Nanobody variants against a DUF1492 domain-containing protein

The target is a DUF1492 domain-containing protein: MRPKDYLSQVRHIDNEIDSKIKLLEDLRARAMSIGSLEVKDKVQSSGGLDFSDWMDRYVDLQKEVTDKVDELIDLKQRIISQIDRMENPLYRLILVSRYLRDMRLGEIAARYNYNYGYIKNAHGNALLEFKEKNPEVFHD

The starting nanobody, numbered sequentially along its chain, is: QVQLVESGGGLVQVGGSLRLSCVVSGSVSNILEIGWYRQAPGKRREMVADIVFHDIISYAGSVKGRFTISRDNAKKTSYLQMNNVKPEDTGVYYCRLLSVFDYWGQGTQVTVSS

This is the structural model for those sequences.
Amino acid sequence: MRPKDYLSQVRHIDNEIDSKIKLLEDLRARAMSIGSLEVKDKVQSSGGLDFSDWMDRYVDLQKEVTDKVDELIDLKQRIISQIDRMENPLYRLILVSRYLRDMRLGEIAARYNYNYGYIKNAHGNALLEFKEKNPEVFHD
Amino acid sequence: QVQLVESGGGLVQVGGSLRLSCVVSGSVSNILEIGWYRQAPGKRREMVADIVFHDIISYAGSVKGRFTISRDNAKKTSYLQMNNVKPEDTGVYYCRLLSVFDYWGQGTQVTVSS
Repeated sequence: MRPKDYLSQVRHIDNEIDSKIKLLEDLRARAMSIGSLEVKDKVQSSGGLDFSDWMDRYVDLQKEVTDKVDELIDLKQRIISQIDRMENPLYRLILVSRYLRDMRLGEIAARYNYNYGYIKNAHGNALLEFKEKNPEVFHD
Repeated sequence: QVQLVESGGGLVQVGGSLRLSCVVSGSVSNILEIGWYRQAPGKRREMVADIVFHDIISYAGSVKGRFTISRDNAKKTSYLQMNNVKPEDTGVYYCRLLSVFDYWGQGTQVTVSS
């Protein structure tokens, strides 16, 4: 696994959580707004099966969100500690800002008064130091 | 349980000075940012100064050279020294502590008058 792929897991897990929360909101809205009228038409013959199935799916999805939030917390704690092993303060700033503060490289350059090309090259070098200081994470 | 409490706000004359403090209660590990933000009425909250990852300090262009952020780790306190204040510095000042979680204080009002 490349250092960039490892660090990008934060954003990927965060996107999964957001998608699942949107699905939770959609399920909740259907139950509360309109589904009760059409569900009543269906449910007169099949009782609480549709509601029970909806409930099971809703509860399962809530657990998936909780599990993913816990995973994100654990990953962030590990990454913070791993970045802290690095010696170059600019490289630490770039990795924290890019992967834990969700800033694009252009925003980092503008915020801290650096040339964009310089930050882009420094980002590549920061990933190399991250790999070097964290050999237990990056096996061949 | 983590709480951030700002103090030191108030009324200050143009060109004057004011020192804001932010005390952290509770334990926080893995601190990424200690910052000061401000919000004028009808505007979005904006960064004023921050300390990122132990020792990288930056300032908004509008306050650079006039404001200084610092911290005292033993007292779990961050400071914003505001010098040569201007009317545009008026607003509610919030301290921020970013770790795995994002913590904000309730804010302290700063009003700059002529």

Every structure and outcome here reflects a computed view of the interface, not a laboratory measurement.

V100→R, in CDR3 of the starting design, makes computed binding go down sharply. V100 rests against I73, K76 and Q77 on a target helix, whereas the arginine variant cannot be placed on the target with confidence. A long, positively charged side chain probably fits poorly in a spot that holds a compact valine, especially beside the like charge of target K76. The starting design remains the incumbent, the best design so far and the base for the next variant.

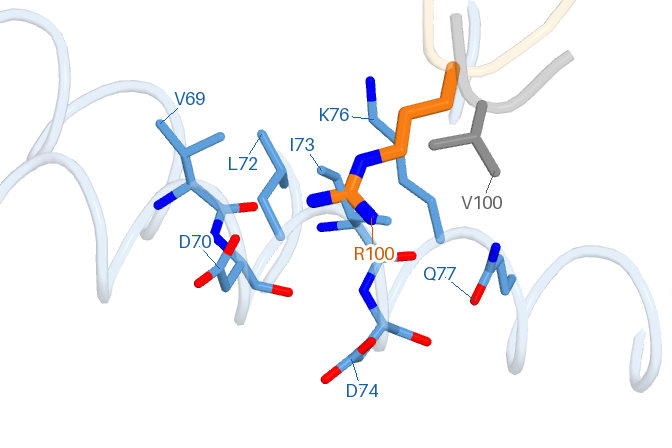
V100→R laid onto the earlier design's pose near target I73, K76 and Q77, with the old side chain gray, the new one orange and target residues blue. Throughout, dashed lines are the polar contacts of just the one model drawn; the text counts only contacts that most of the models share.

F53→Y, in CDR2, is predicted to bind better and becomes the incumbent. The phenylalanine lies against target I83, D84, R92 and V96. Tyrosine stays against R92 and V96 and forms a hydrogen bond to D84, so its ring and hydroxyl plausibly suit a patch that is part nonpolar and part charged. Elsewhere, binder S58 gains contact with target R111, while binder V52 loses target L93 and binder D55 loses its salt bridge to target R92.

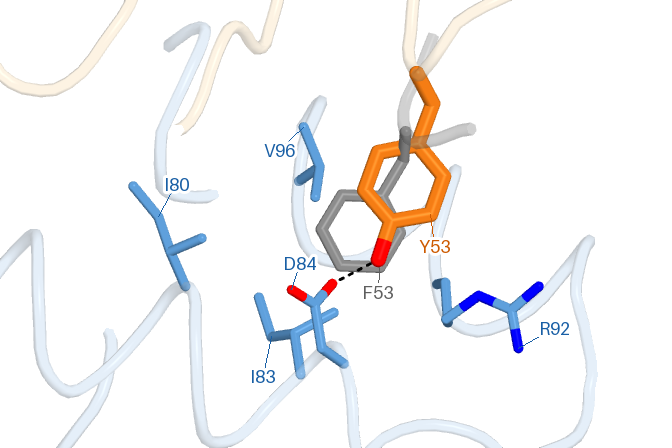
F53→Y with target I83, D84, R92 and V96.

With V52→G in CDR2, the modelled interface deteriorates. The valine sits against target R101, which glycine, having no side chain, only grazes. Binder E33 gains packing against that arginine, but this apparently does not make up for the missing bulk or a more flexible loop. The incumbent keeps V52.

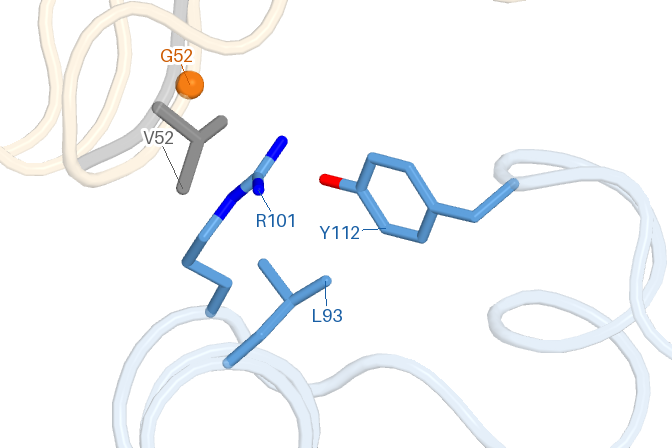
V52→G with target L93, R101 and Y112.

Y53→M leaves predicted binding about unchanged, so Y53 stays. Methionine gives up the hydrogen bond and lies against target I83, D84 and V96. Around it, binder D50 gains a hydrogen bond to target Y112, binder V52 shifts from target R101 to L93, binder D55 recovers its salt bridge to target R92, and binder S58 loses target R111. These changes may offset one another, and the tie suggests that the tyrosine hydrogen bond is only one way to satisfy this patch.

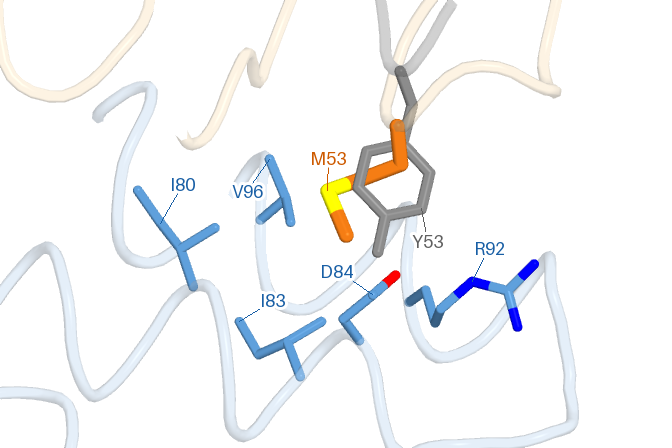
Y53→M with target I83, D84, R92 and V96.

The CDR2 replacement I56→L is computed to be unfavorable and is dropped. Both side chains contact target L93 and Y112, so the contacts do not explain the result. Leucine has the same size as isoleucine but branches farther from the backbone, which may alter the local fit.

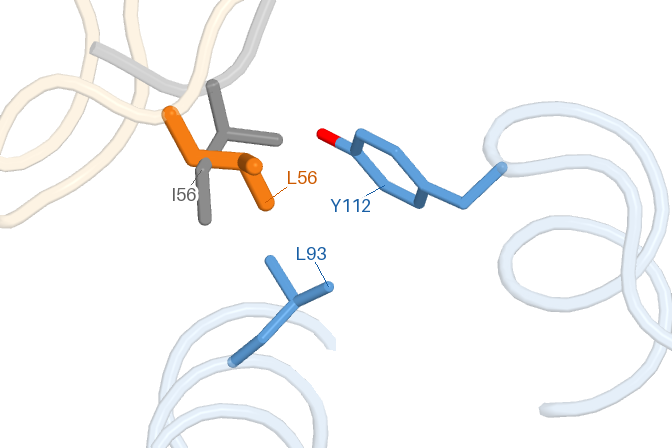
I56→L with target L93 and Y112.

I56→V is predicted to bind about as well as the incumbent, which retains I56. Valine also reaches target L93 and Y112, despite being a carbon smaller. It shares isoleucine's branch next to the backbone, so among these aliphatic residues shape may matter more than volume.

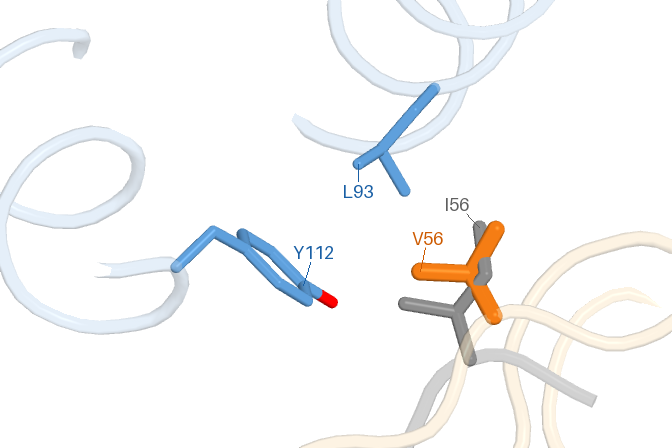
I56→V with target L93 and Y112.

For D50→Q/S58→K/V100→A, spanning CDR2 and CDR3, predicted binding is greatly reduced. In the incumbent, D50 forms salt bridges with target R101 and R111, S58 lies against target R111 and Y112, and V100 meets target K76 and Q77. The variant has no reliable binding position. It removes a negative charge from between the arginines, adds a positive one nearby and shrinks a nonpolar contact. Any of these could hurt, but their effects cannot be separated, and none is carried forward.

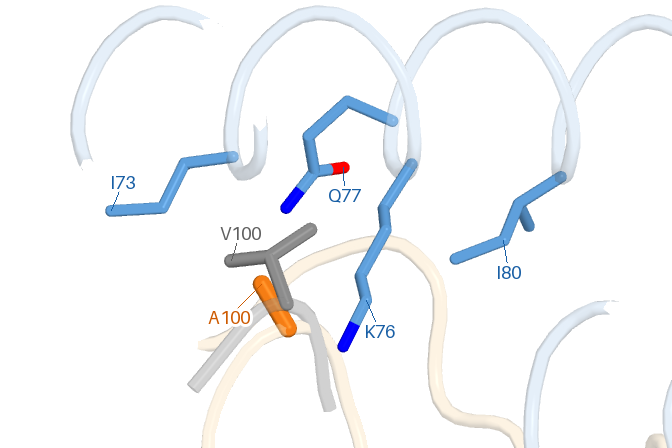
V100→A with target I73, K76, Q77 and I80.

With S58→A, computed binding goes up, and this variant becomes the incumbent. Alanine touches target R111 and Y112 just as serine does. Nearby, binder D50 gains a hydrogen bond to target Y112, and binder V52 trades target R101 for L93. A plain methyl group may sit more comfortably than a hydroxyl against the tyrosine ring and the arginine's carbon chain, letting the neighbors settle.

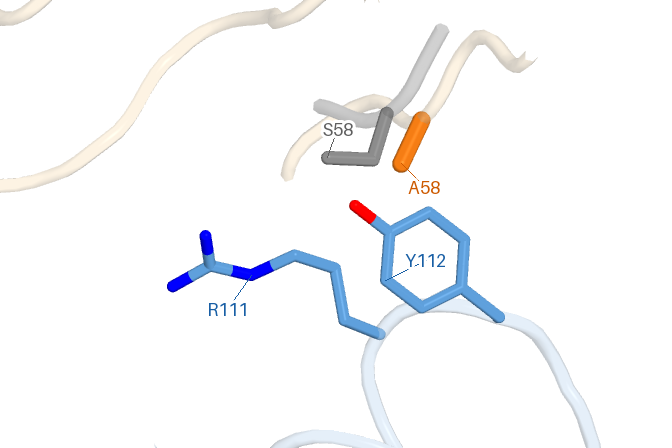
S58→A with target R111 and Y112.

D50→Y is predicted to bind far worse and is not kept. The aspartate pairs with target R101 and R111 and hydrogen bonds to target Y112; with tyrosine, no dependable arrangement of the complex emerges. Because this replacement stands alone, it points directly at position 50. Lost charge pairing and crowding by the ring are both likely causes.

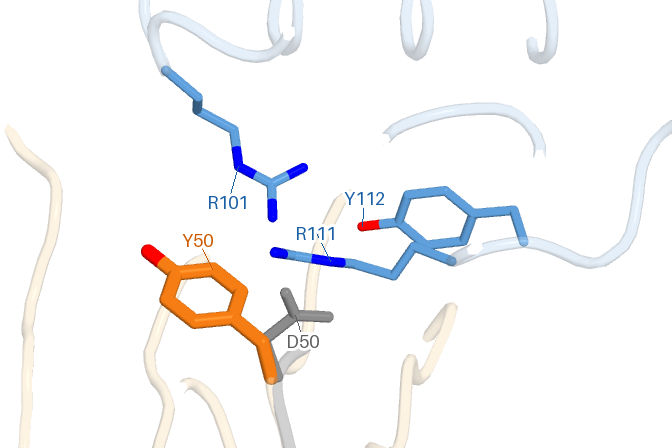
D50→Y laid onto the earlier design's pose, with target R101, R111 and Y112.

The modelled interface improves with V52→G/H54→G/I56→F, and all three CDR2 replacements enter the incumbent. F56 keeps isoleucine's contacts with target L93 and Y112 and extends to P89 and L90, covering more of a largely nonpolar surface. Where V52 leans on target L93, G52 only brushes L93, R101 and Y112. Position 54 has no stable contact with the target in either design. Binder E33 also gains packing against target R101, and binder Y53 against target L93.

The wider reach of the ring is a plausible source of the gain, though no replacement can be credited from this variant alone. V52→G by itself is computed to be unfavorable in an earlier background, so its effect may depend on its neighbors, perhaps by leaving room for the larger F56.

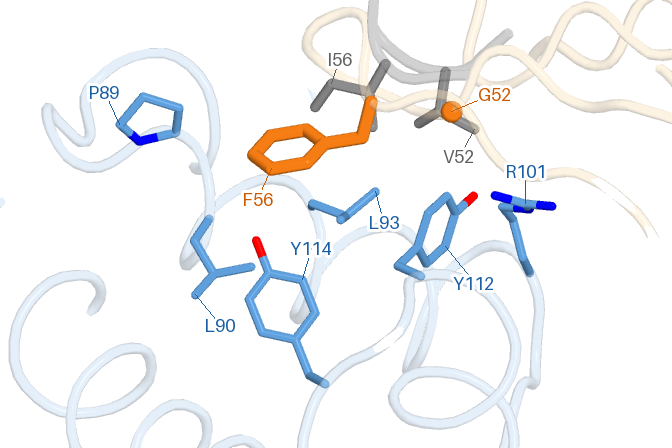
I56→F and V52→G with target P89, L90, L93, R101 and Y112.

G52→M sends computed binding down steeply, and the incumbent keeps its glycine. Methionine turns glancing contacts into packing against target L93, V96, R101 and Y112, and binder V100 regains target Q77. However, binder E33 no longer packs against target R101, nor binder Y53 against target L93. The long side chain seems to wedge into space that its neighbors use, which shows how a residue can touch more of the target and still worsen the prediction.

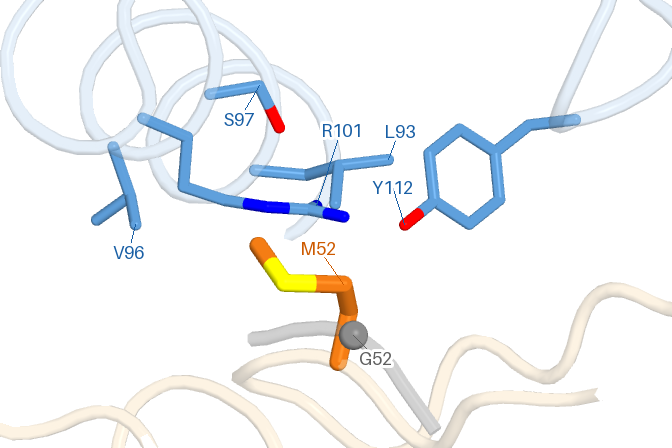
G52→M with target L93, V96, R101 and Y112.

Predicted binding is reduced by F56→N, so F56 stays. Asparagine still meets target L93 and Y112 but does not reach P89 or L90. The hydrogen bond from binder D50 to target Y112 disappears, as does the contact of binder Y53 with target L93. A small polar amide is probably a poor match for this nonpolar patch, which supports a real contribution from the phenylalanine.

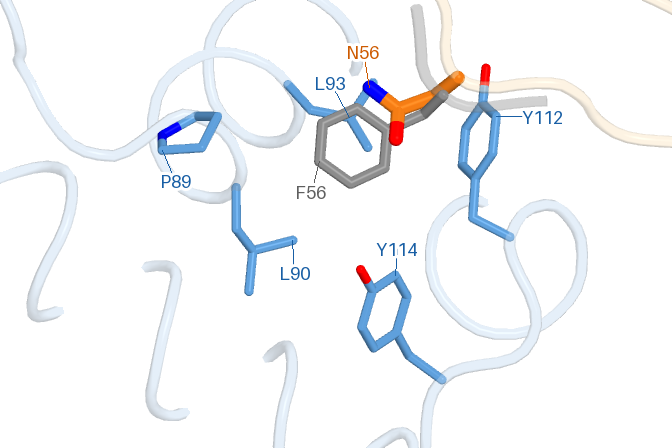
F56→N with target P89, L90, L93 and Y112.

L98→Q, in CDR3, is computed to be roughly neutral and is not adopted. Leucine lies along target R101, and glutamine keeps that contact while adding a hydrogen bond. At the same time, binder R96 comes close to the same target arginine. Repulsion between the positive charges may cancel whatever the new bond offers.

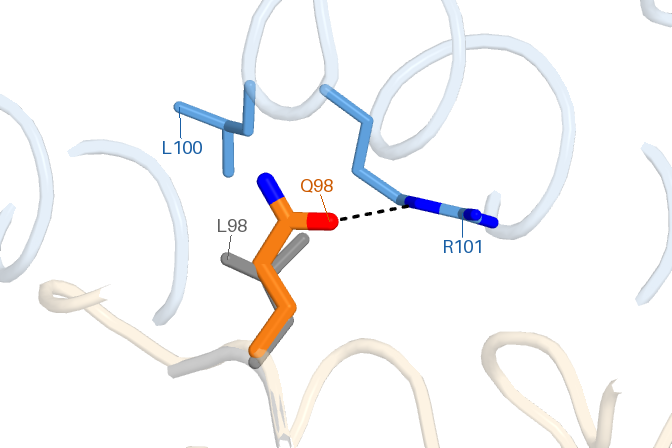
L98→Q with target L100 and R101.

With G52→W/F56→W/F101→N, the modelled interface deteriorates severely, and the incumbent stands. Before the change, G52 scarcely meets the target, F56 covers target P89, L90, L93 and Y112, and binder F101 in CDR3 rests on target I73. Afterward, the nanobody's position is too uncertain to assign contacts. Crowding by two tryptophans would agree with the result for methionine at 52, but the loss cannot be pinned on one replacement.

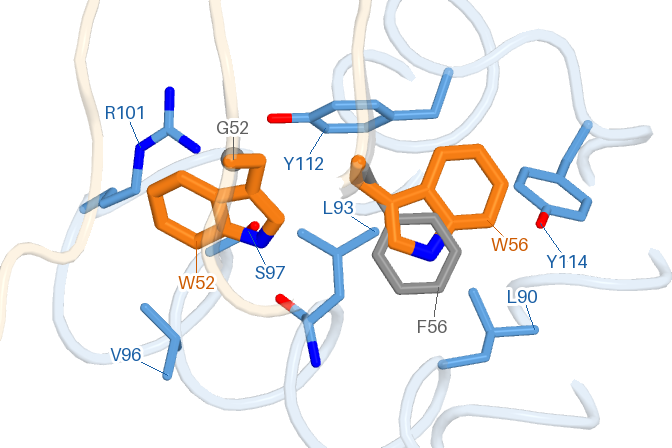
F56→W and G52→W laid onto the earlier design's pose, with target L90, L93, V96, R101 and Y112.

F101→Q makes little difference to computed binding, and the incumbent retains F101. The ring rests on target I73, which glutamine only skims, and binder Y53 loses its contact with target L93. The tolerance of a polar side chain suggests that this aromatic contact contributes little.

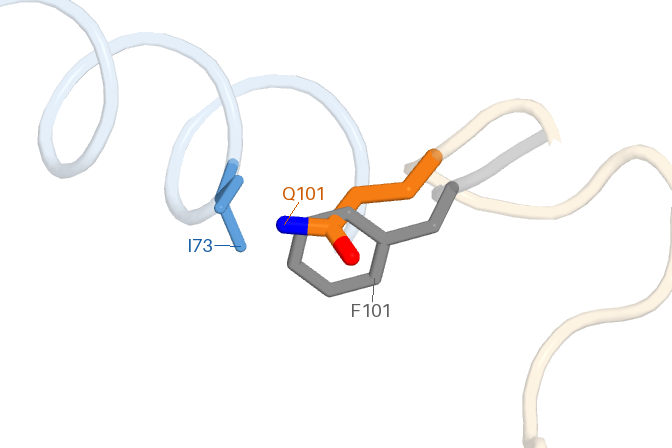
F101→Q with target I73.

D50→Y, now in the background carrying G52, G54 and F56, is again computed to be strongly unfavorable and is discarded. The aspartate's salt bridges to target R101 and R111 and its hydrogen bond to Y112 give way to a complex that cannot be modelled with confidence. Reshaping the rest of CDR2 apparently does not make a neutral, bulky residue acceptable here.

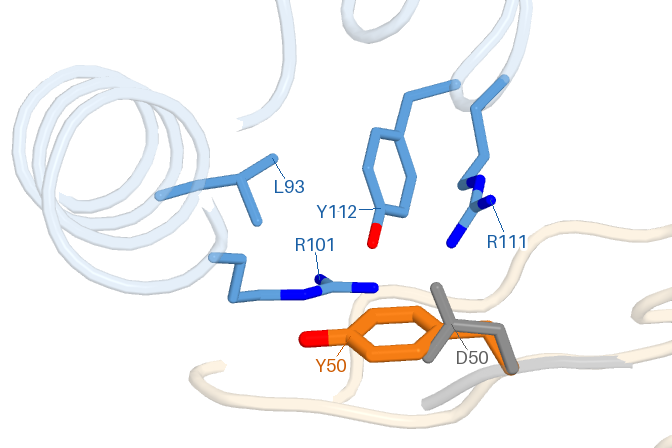
D50→Y laid onto the earlier design's pose, with target L93, R101, R111 and Y112.

The best design overall carries V52→G/F53→Y/H54→G/I56→F/S58→A. It is predicted to bind far better than the starting nanobody, and its interface is modelled with confidence. Its sequence is: QVQLVESGGGLVQVGGSLRLSCVVSGSVSNILEIGWYRQAPGKRREMVADIGYGDFIAYAGSVKGRFTISRDNAKKTSYLQMNNVKPEDTGVYYCRLLSVFDYWGQGTQVTVSS

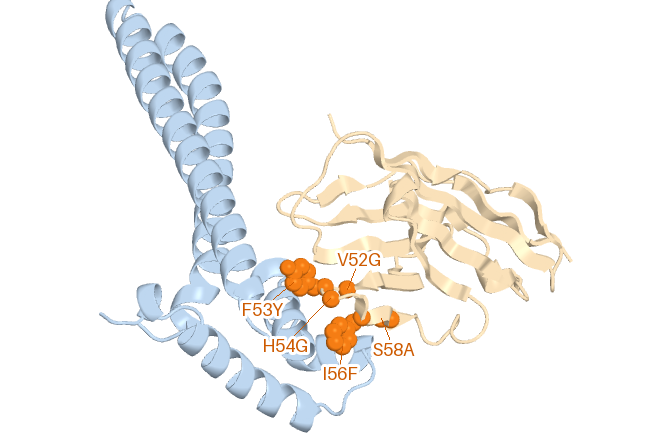
The whole final complex, with the target pale blue, the binder pale orange and the side chains that differ from the start as orange spheres.

Against this target, the predictions favor an interface built around CDR2. Binder position 50 is best served by aspartate, facing target R101, R111 and Y112, with binder E33 supplying a further salt bridge to R101. Phenylalanine suits position 56, where it spans target P89, L90, L93 and Y112, accompanied by glycines at 52 and 54. Alanine is preferred to serine at 58, and tyrosine to phenylalanine at 53, beside target D84 and V96, where methionine does about as well as tyrosine. In CDR3, the compact, nonpolar V100 is worth keeping, while positions 98 and 101 each tolerate glutamine. Binder N30, L32 and M47 also touch the target but, like E33, are untested.

The predictions disfavor tyrosine in place of the acid at 50, arginine at 100 beside target K76, and leucine or asparagine at 56. Position 52 is best chosen together with its neighbors: glycine lowers computed binding in a design with I56, while a long side chain lowers it sharply in the design with F56.